User: The target is a VanZ like protein from an unclassified Novosphingobium: MTFVARYHHVIDQIVAACPAPDKFAHTYAGMAIWTTTLALTRKRMGHALPLLMVIILESGNEVLDALYAGRVDIPDTLGDFLATCFWPAILFAVGRAQKR

The starting minibinder is: SFFVEYLAEVVERINDNGNDDDAEVIAKTLLFQAKQFGGDDSAIRKLSFLLRRIKKRKEKKKK

Modelled complex:
């Protein structure tokens, strides 16, 4: 059993646990990464580290998806990236604005 | 759902860390998503309760 196949199985289980369409699973996953990083590092929401973690992990997920499929589906990849980063990017911006 | 339960606990942890304003903003955002994008009533209730609890704890600290 390859790492990519095991990874894909875990992702399928996470998607099945989501109560919303597939794109909304990405928004919840993004918030889970962002908030967990924020809580563990004890940083304020305007710090770049939680957002960077979301970008890194989502980028890694899309690379693994492309390796599993043997191709890149650009519209789906772009949509997944934007959905995952949507709220973390907004909350990062809000936190930056509050640092005056 | 399982995601909402997890996220509520992490937001509680952020609040317990002392970042009360951050916890409030995050709870408001999650509630907004649940209301606007098809979250179920259970998720809306849990997030509303979380937000109210965070606000009460902030008010206690001001006294």
């Amino acid at each position: 059993m390859t790492f990519v196949a095991r990874y894909h199985h875990v992702i399928d289980q996470i998607v099945a646990a989501c109560p919303a369409p597939d794109k909304f699973a990405h928004t919840y996953a993004g918030m889970a990464i962002w908030t967990t990083t924020l809580a563990l590092t004890r940083k304020r929401m305007g710090h770049a580290l939680p957002l960077l973690m979301v970008i890194i992990l989502e980028s890694g997920n899309e690379v693994l998806d492309a390796l599993y499929a043997g191709r890149v589906d650009i519209p789906d990849t772009l949509g997944d990236f934007l959905a995952t980063c949507f709220w973390p990017a907004i909350l990062f911006a809000v936190g930056r604005a509050q640092k005056r | 759902s399982f995601f909402v339960e997890y996220l509520a606990e992490v937001v509680e942890r952020i609040n317990d860390n002392g970042n009360d304003d951050d916890a409030e903003v995050i709870a408001k955002t999650l509630l907004f998503q649940a209301k606007q994008f098809g979250g179920d009533d259970s998720a809306i209730r849990k997030l509303s309760f979380l937000l109210r609890r965070i606000k009460k704890r902030k008010e206690k600290k001001k006294k």

Where does it sit?

Expert: Its first two helices lie against a largely hydrophobic, helical surface, including target Phe24, Tyr28, Met31, Trp34 and Trp87, beside a loop carrying Arg42, Arg44 and Met45. All structures and binding effects here are predictions and may be mistaken. The best design so far serves as the template for each step.

User: What does F3P/N19H/Q33I/F37A do?

Expert: It is computed to be favorable and becomes the template. Ile33 trades glutamine's hydrogen bonds for packing against target Thr27, Tyr28 and Trp87, plausibly suiting this aromatic patch. His19 settles against target Arg42 and Arg44, Ala37 still reaches target Phe24, and Pro3 keeps only target Tyr28. No single edit can be credited.

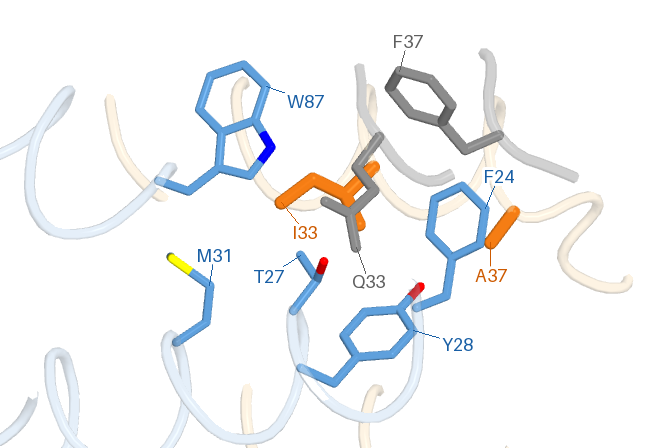
Q33I and F37A near target Phe24, Thr27, Tyr28 and Trp87, with old side chains gray, new ones orange and target residues blue. Each close-up shows one of several predicted models, with close polar atoms joined by dashes; the description keeps to bonds found in a majority of the models.

User: And I14W/V25W/I33L?

Expert: The predicted effect is strongly negative. Both tryptophans keep their predecessors' contacts, and Trp25 adds target Val94, but binder Leu7 and Leu33 lose target Tyr28. The large rings may shift the helices.

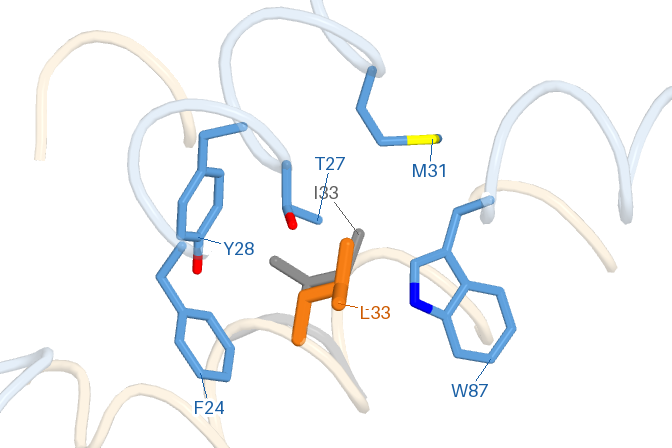
I33L near target Thr27, Tyr28 and Trp87, with the old binder laid onto the new pose.

User: What about V4I/V25L/L30R?

Expert: It underperforms badly in silico. Leu25 adds target Arg100, but Ile4 slips off target Tyr28. Arg30 gives up leucine's packing on target Met31, probably because a charge suits that nonpolar spot poorly.

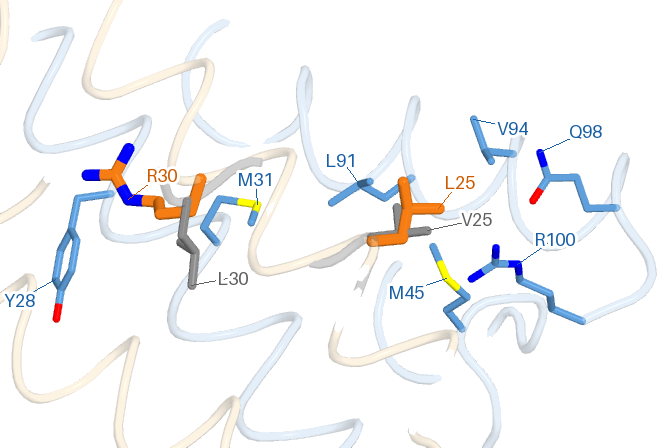
V25L and L30R near target Tyr28, Met31, Met45 and Arg100.

User: How does H19D/I26Y/T29I/A34Y fare?

Expert: It is predicted to destabilize the complex greatly. Asp19 forms salt bridges with target Arg44 and Lys99, and Tyr26 hydrogen-bonds to target Thr35, while Ile29 and Tyr34 reach nothing new. However, binder Leu7 loses target Tyr28 and Met31, so the new polar contacts may come at the cost of packing.

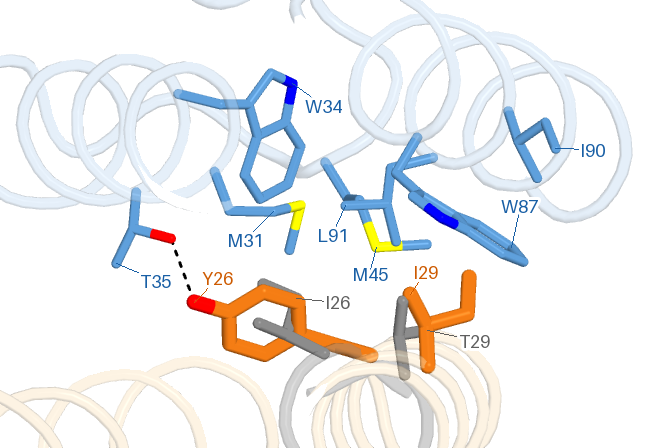
I26Y and T29I near target Trp34, Thr35, Trp87 and Leu91.

User: What happens with L7I/V10L/D22S?

Expert: The predicted effect is negative. Ile7 exchanges target Tyr28 for Thr35, and Leu10 adds target Thr36. Short, neutral Ser22 loses aspartate's salt bridge to target Arg44 and hydrogen bond to the Met45 backbone, likely loosening the grip on that loop.

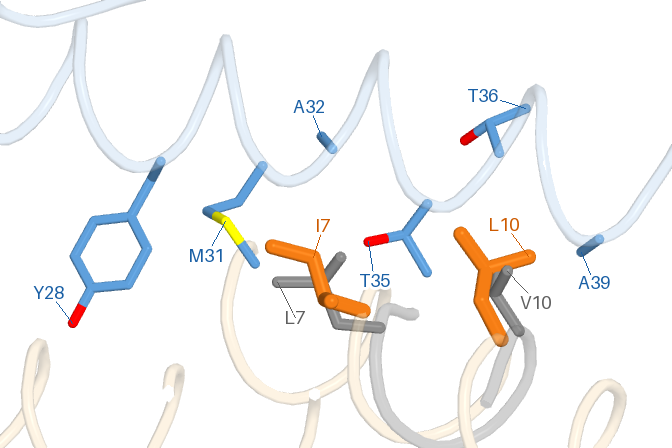
L7I and V10L near target Tyr28, Met31, Thr35 and Thr36.

User: And R13Q/D22E/I26L/L30Y?

Expert: This is computed to be highly unfavorable, with no reliable placement of the binder. The edits replace residues touching target Ala39, Arg44, Trp34 and Met31, but the cause cannot be singled out.

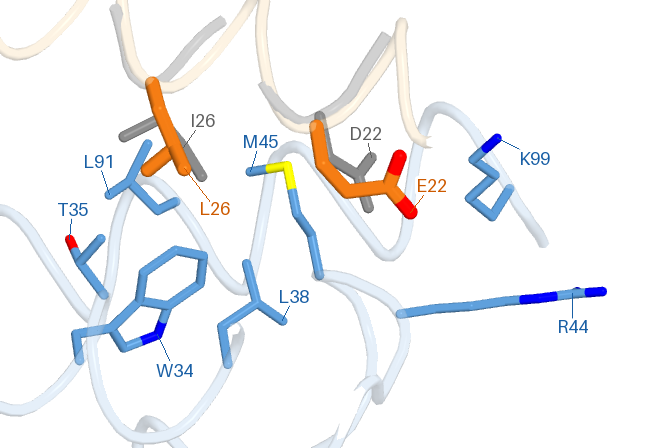
I26L and D22E near target Trp34, Arg44 and Met45.

User: What does Y6F/I14G/V25A do?

Expert: In silico, it underperforms by a wide margin. Phe6 lacks the hydroxyl that bonded to target Thr36, and Gly14 abandons target Leu38, though Ala25 still touches target Met45. Glycine may also weaken the first helix.

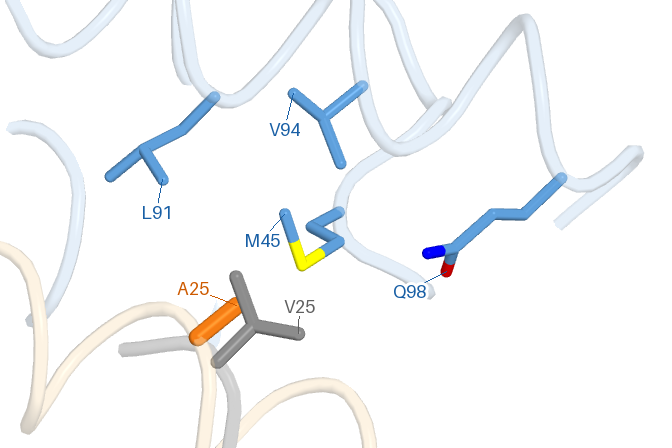
V25A near target Met45, Leu91 and Val94.

User: How about V25A/I26S/A34Y?

Expert: The predicted effect is very negative, and the docking is uncertain. Shrinking binder Val25 and Ile26 plausibly removes hydrophobic cover from target Met45 and Trp34. Binder Ala34 only grazed the target.

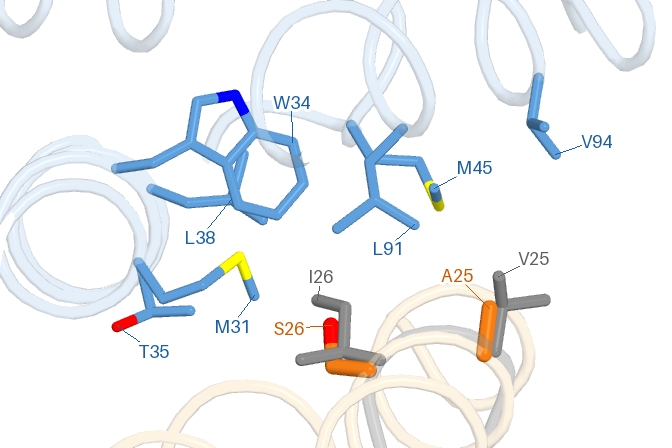
V25A and I26S near target Trp34 and Met45, with the variant laid onto the template's pose.

User: What about E12D/N17Q/L30V/K61A?

Expert: It is computed to be roughly neutral, so the template stays. Gln17 keeps the hydrogen bond to the target's Ala39 backbone and packs against Arg42, though it no longer bonds to it. Val30 only brushes target Met31, which binder Ile33 now contacts. Binder positions 12 and 61 make no lasting contact.

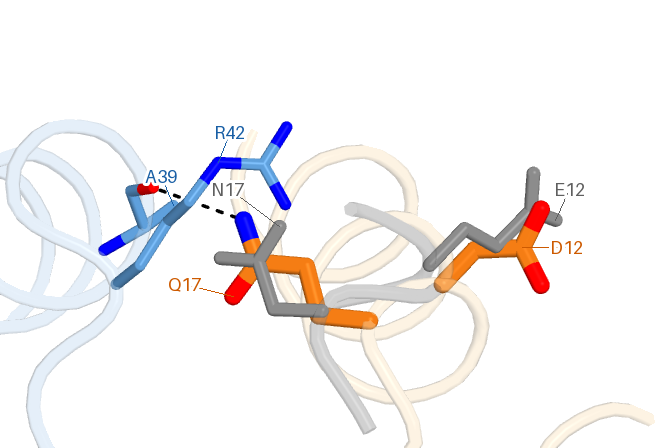
N17Q and E12D with target Ala39 and Arg42.

User: And N17Q/V25T/K46L?

Expert: This is predicted to stabilize the complex, and all three edits enter the template. Gln17 behaves as before, Thr25 keeps valine's branched shape and contact with target Met45, and Leu46, in the third helix, has no steady target partner. The contacts do not explain the gain.

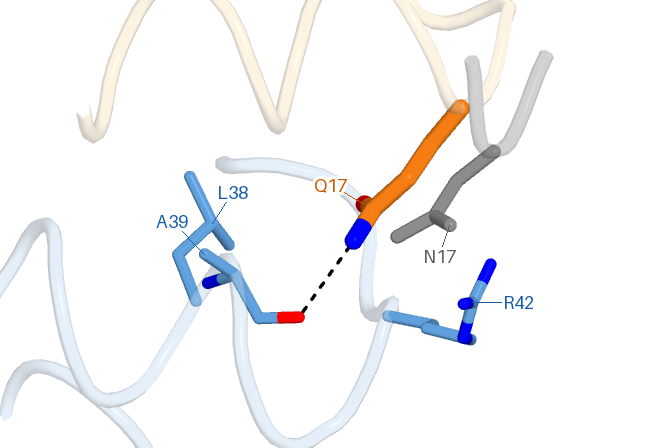
N17Q near target Leu38, Ala39 and Arg42.

User: How does V10S/Q17V/Q36N fare?

Expert: It underperforms the new template in silico. Ser10 still touches target Thr35, but Val17's side chain cannot hydrogen-bond to the target's Ala39 backbone, and the shorter Asn36 falls away from target Phe24. Both losses may contribute.

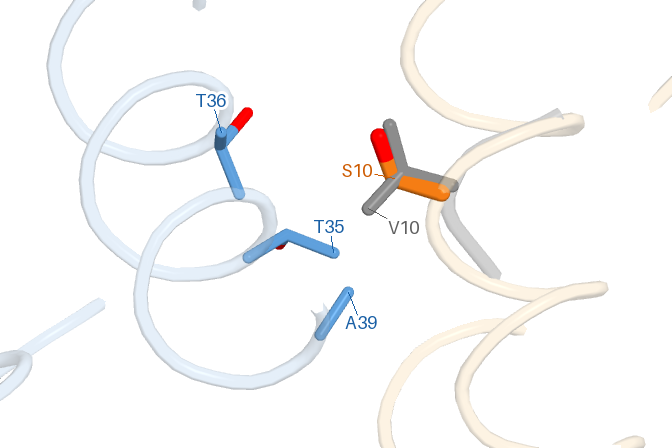
V10S near target Thr35, Thr36 and Ala39.

User: What does H19N/I33L/A37F do?

Expert: The combination is computed to be unfavorable. Asn19 hydrogen-bonds to target Arg44 and Phe37 adds target Lys23 and Thr27, yet Leu33 again misses target Tyr28, and binder Val4 and Leu7 each lose a contact. Isoleucine's branching may fit position 33 better.

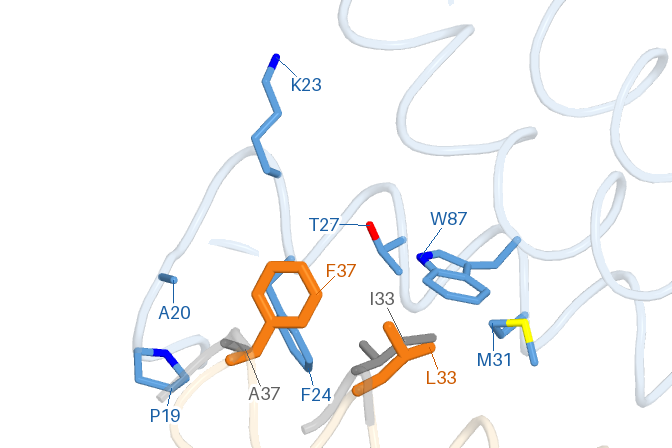
I33L and A37F near target Lys23, Phe24, Thr27 and Trp87.

User: And H19D/I26Y/I33S?

Expert: It is predicted to destabilize the complex severely, and no trustworthy pose emerges. Ser33 likely strips packing from target Tyr28 and Trp87, while the other two edits already appeared together in a poorly rated variant.

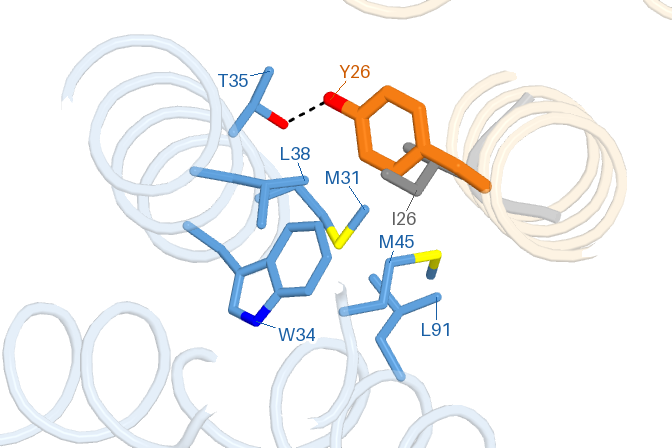
I26Y near target Met31, Trp34 and Thr35.

User: What about Y6F/D22Q/I26V/I33A?

Expert: The predicted effect is sharply negative, with the binder's position unresolved. The edits remove the hydroxyl facing target Thr36 and the charge facing Arg44, and trim two hydrophobic side chains. Any of these could matter.

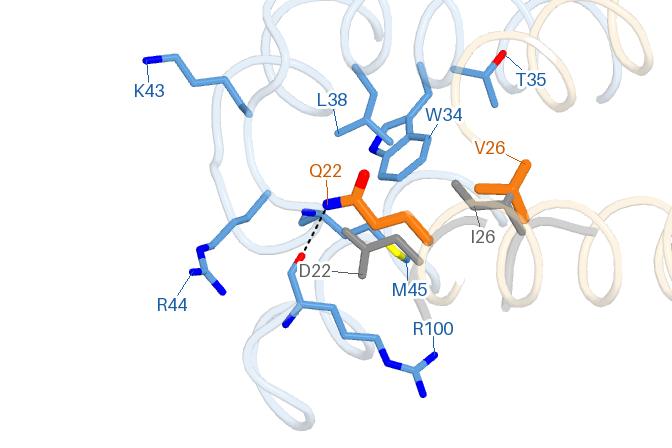
D22Q and I26V near target Trp34, Arg44 and Met45.

User: What happens with D20L/D41E/K62H?

Expert: It underperforms in silico. None of these positions steadily touches the target before or after, so contacts offer no explanation. An effect on the binder's own fold is possible.

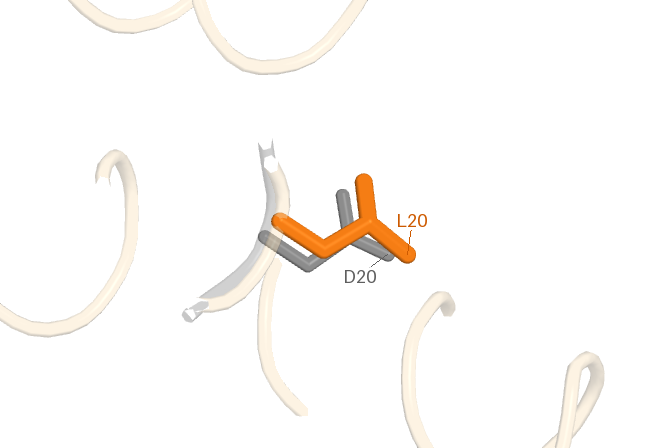
D20L, with no target residue close enough to draw.

User: And Y6L/D22V/A34M?

Expert: It is computed to be very unfavorable and yields no dependable pose. Nonpolar Leu6 and Val22 cannot reproduce the side-chain bonds to target Thr36, Arg44 and Met45, a plausible cause.

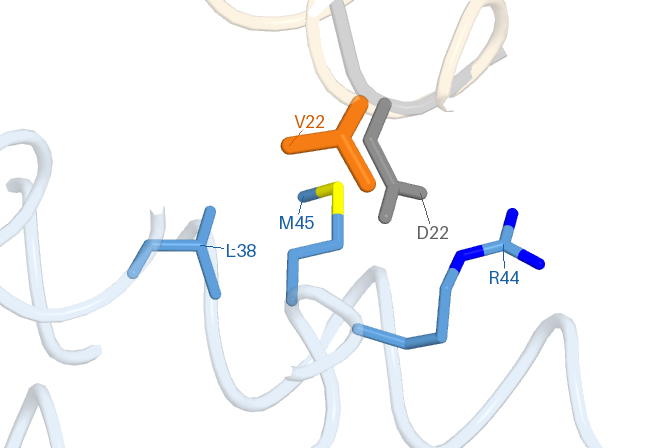
D22V near target Arg44 and Met45, with the variant laid onto the template's pose.

User: How does S1R/I14V/L30F/Q36E fare?

Expert: A large destabilization of the complex is predicted. Arg1 finds no partner, Val14 loses target Leu38, and Glu36 loses target Phe24. Phe30 adds target Thr35 but may displace binder Leu7, which leaves target Met31.

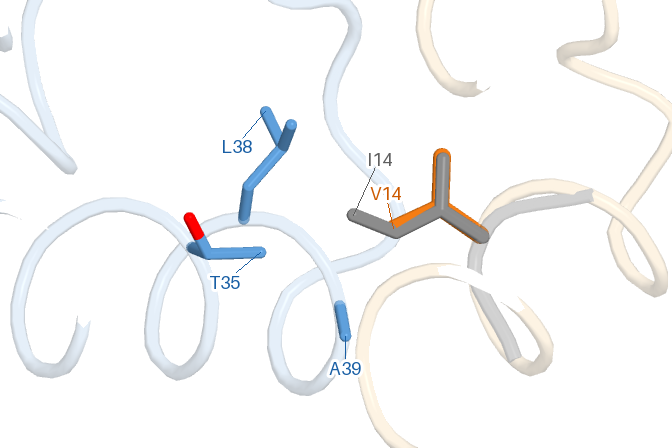
I14V near target Thr35, Leu38 and Ala39.

User: What about V10T/H19F/D22E?

Expert: It falls far short of the template in silico. Thr10 keeps target Thr35, and Phe19 moves from target Arg44 to Arg42. Glu22 retains the charge yet loses both the salt bridge and the backbone hydrogen bond, suggesting that length matters here too.

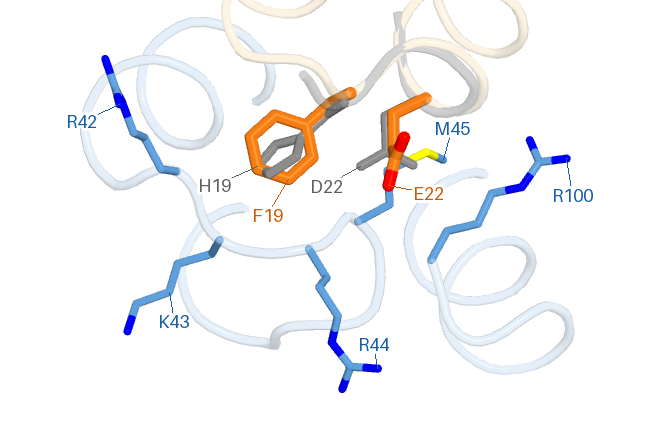
D22E and H19F near target Arg42, Arg44 and Met45.

User: Which design is best overall?

Expert: The one carrying F3P/N17Q/N19H/V25T/Q33I/F37A/K46L, which greatly outperforms the start in silico and has a confidently modelled interface: SFPVEYLAEVVERINDQGHDDDAETIAKTLLFIAKQAGGDDSAIRLLSFLLRRIKKRKEKKKK

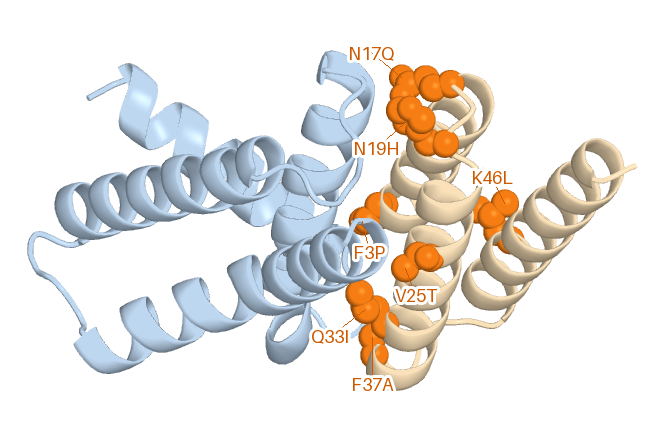
The final complex, with the target pale blue, the binder pale orange and side chains that differ from the start as orange spheres.

User: What does this target want from a binder?

Expert: The predictions favor medium-sized aliphatic side chains along the target's helices: binder Leu7 and Leu30 on Met31, Val10 on Thr35, Ile14 on Leu38, Ile26 on Trp34, and Ile33 against Tyr28 and Trp87. Compact, branched Thr25 covers target Met45.

They also favor precisely placed polar groups: binder Tyr6 for target Thr36, Gln17 or Asn17 for the Ala39 backbone, and Asp22 for Arg44 and the Met45 backbone.

They disfavor replacing binder Asp22, Ile14 or Ile26, shrinking Ile33, and putting bulk or charge at position 30. Because edits always came in groups, these preferences are inferences.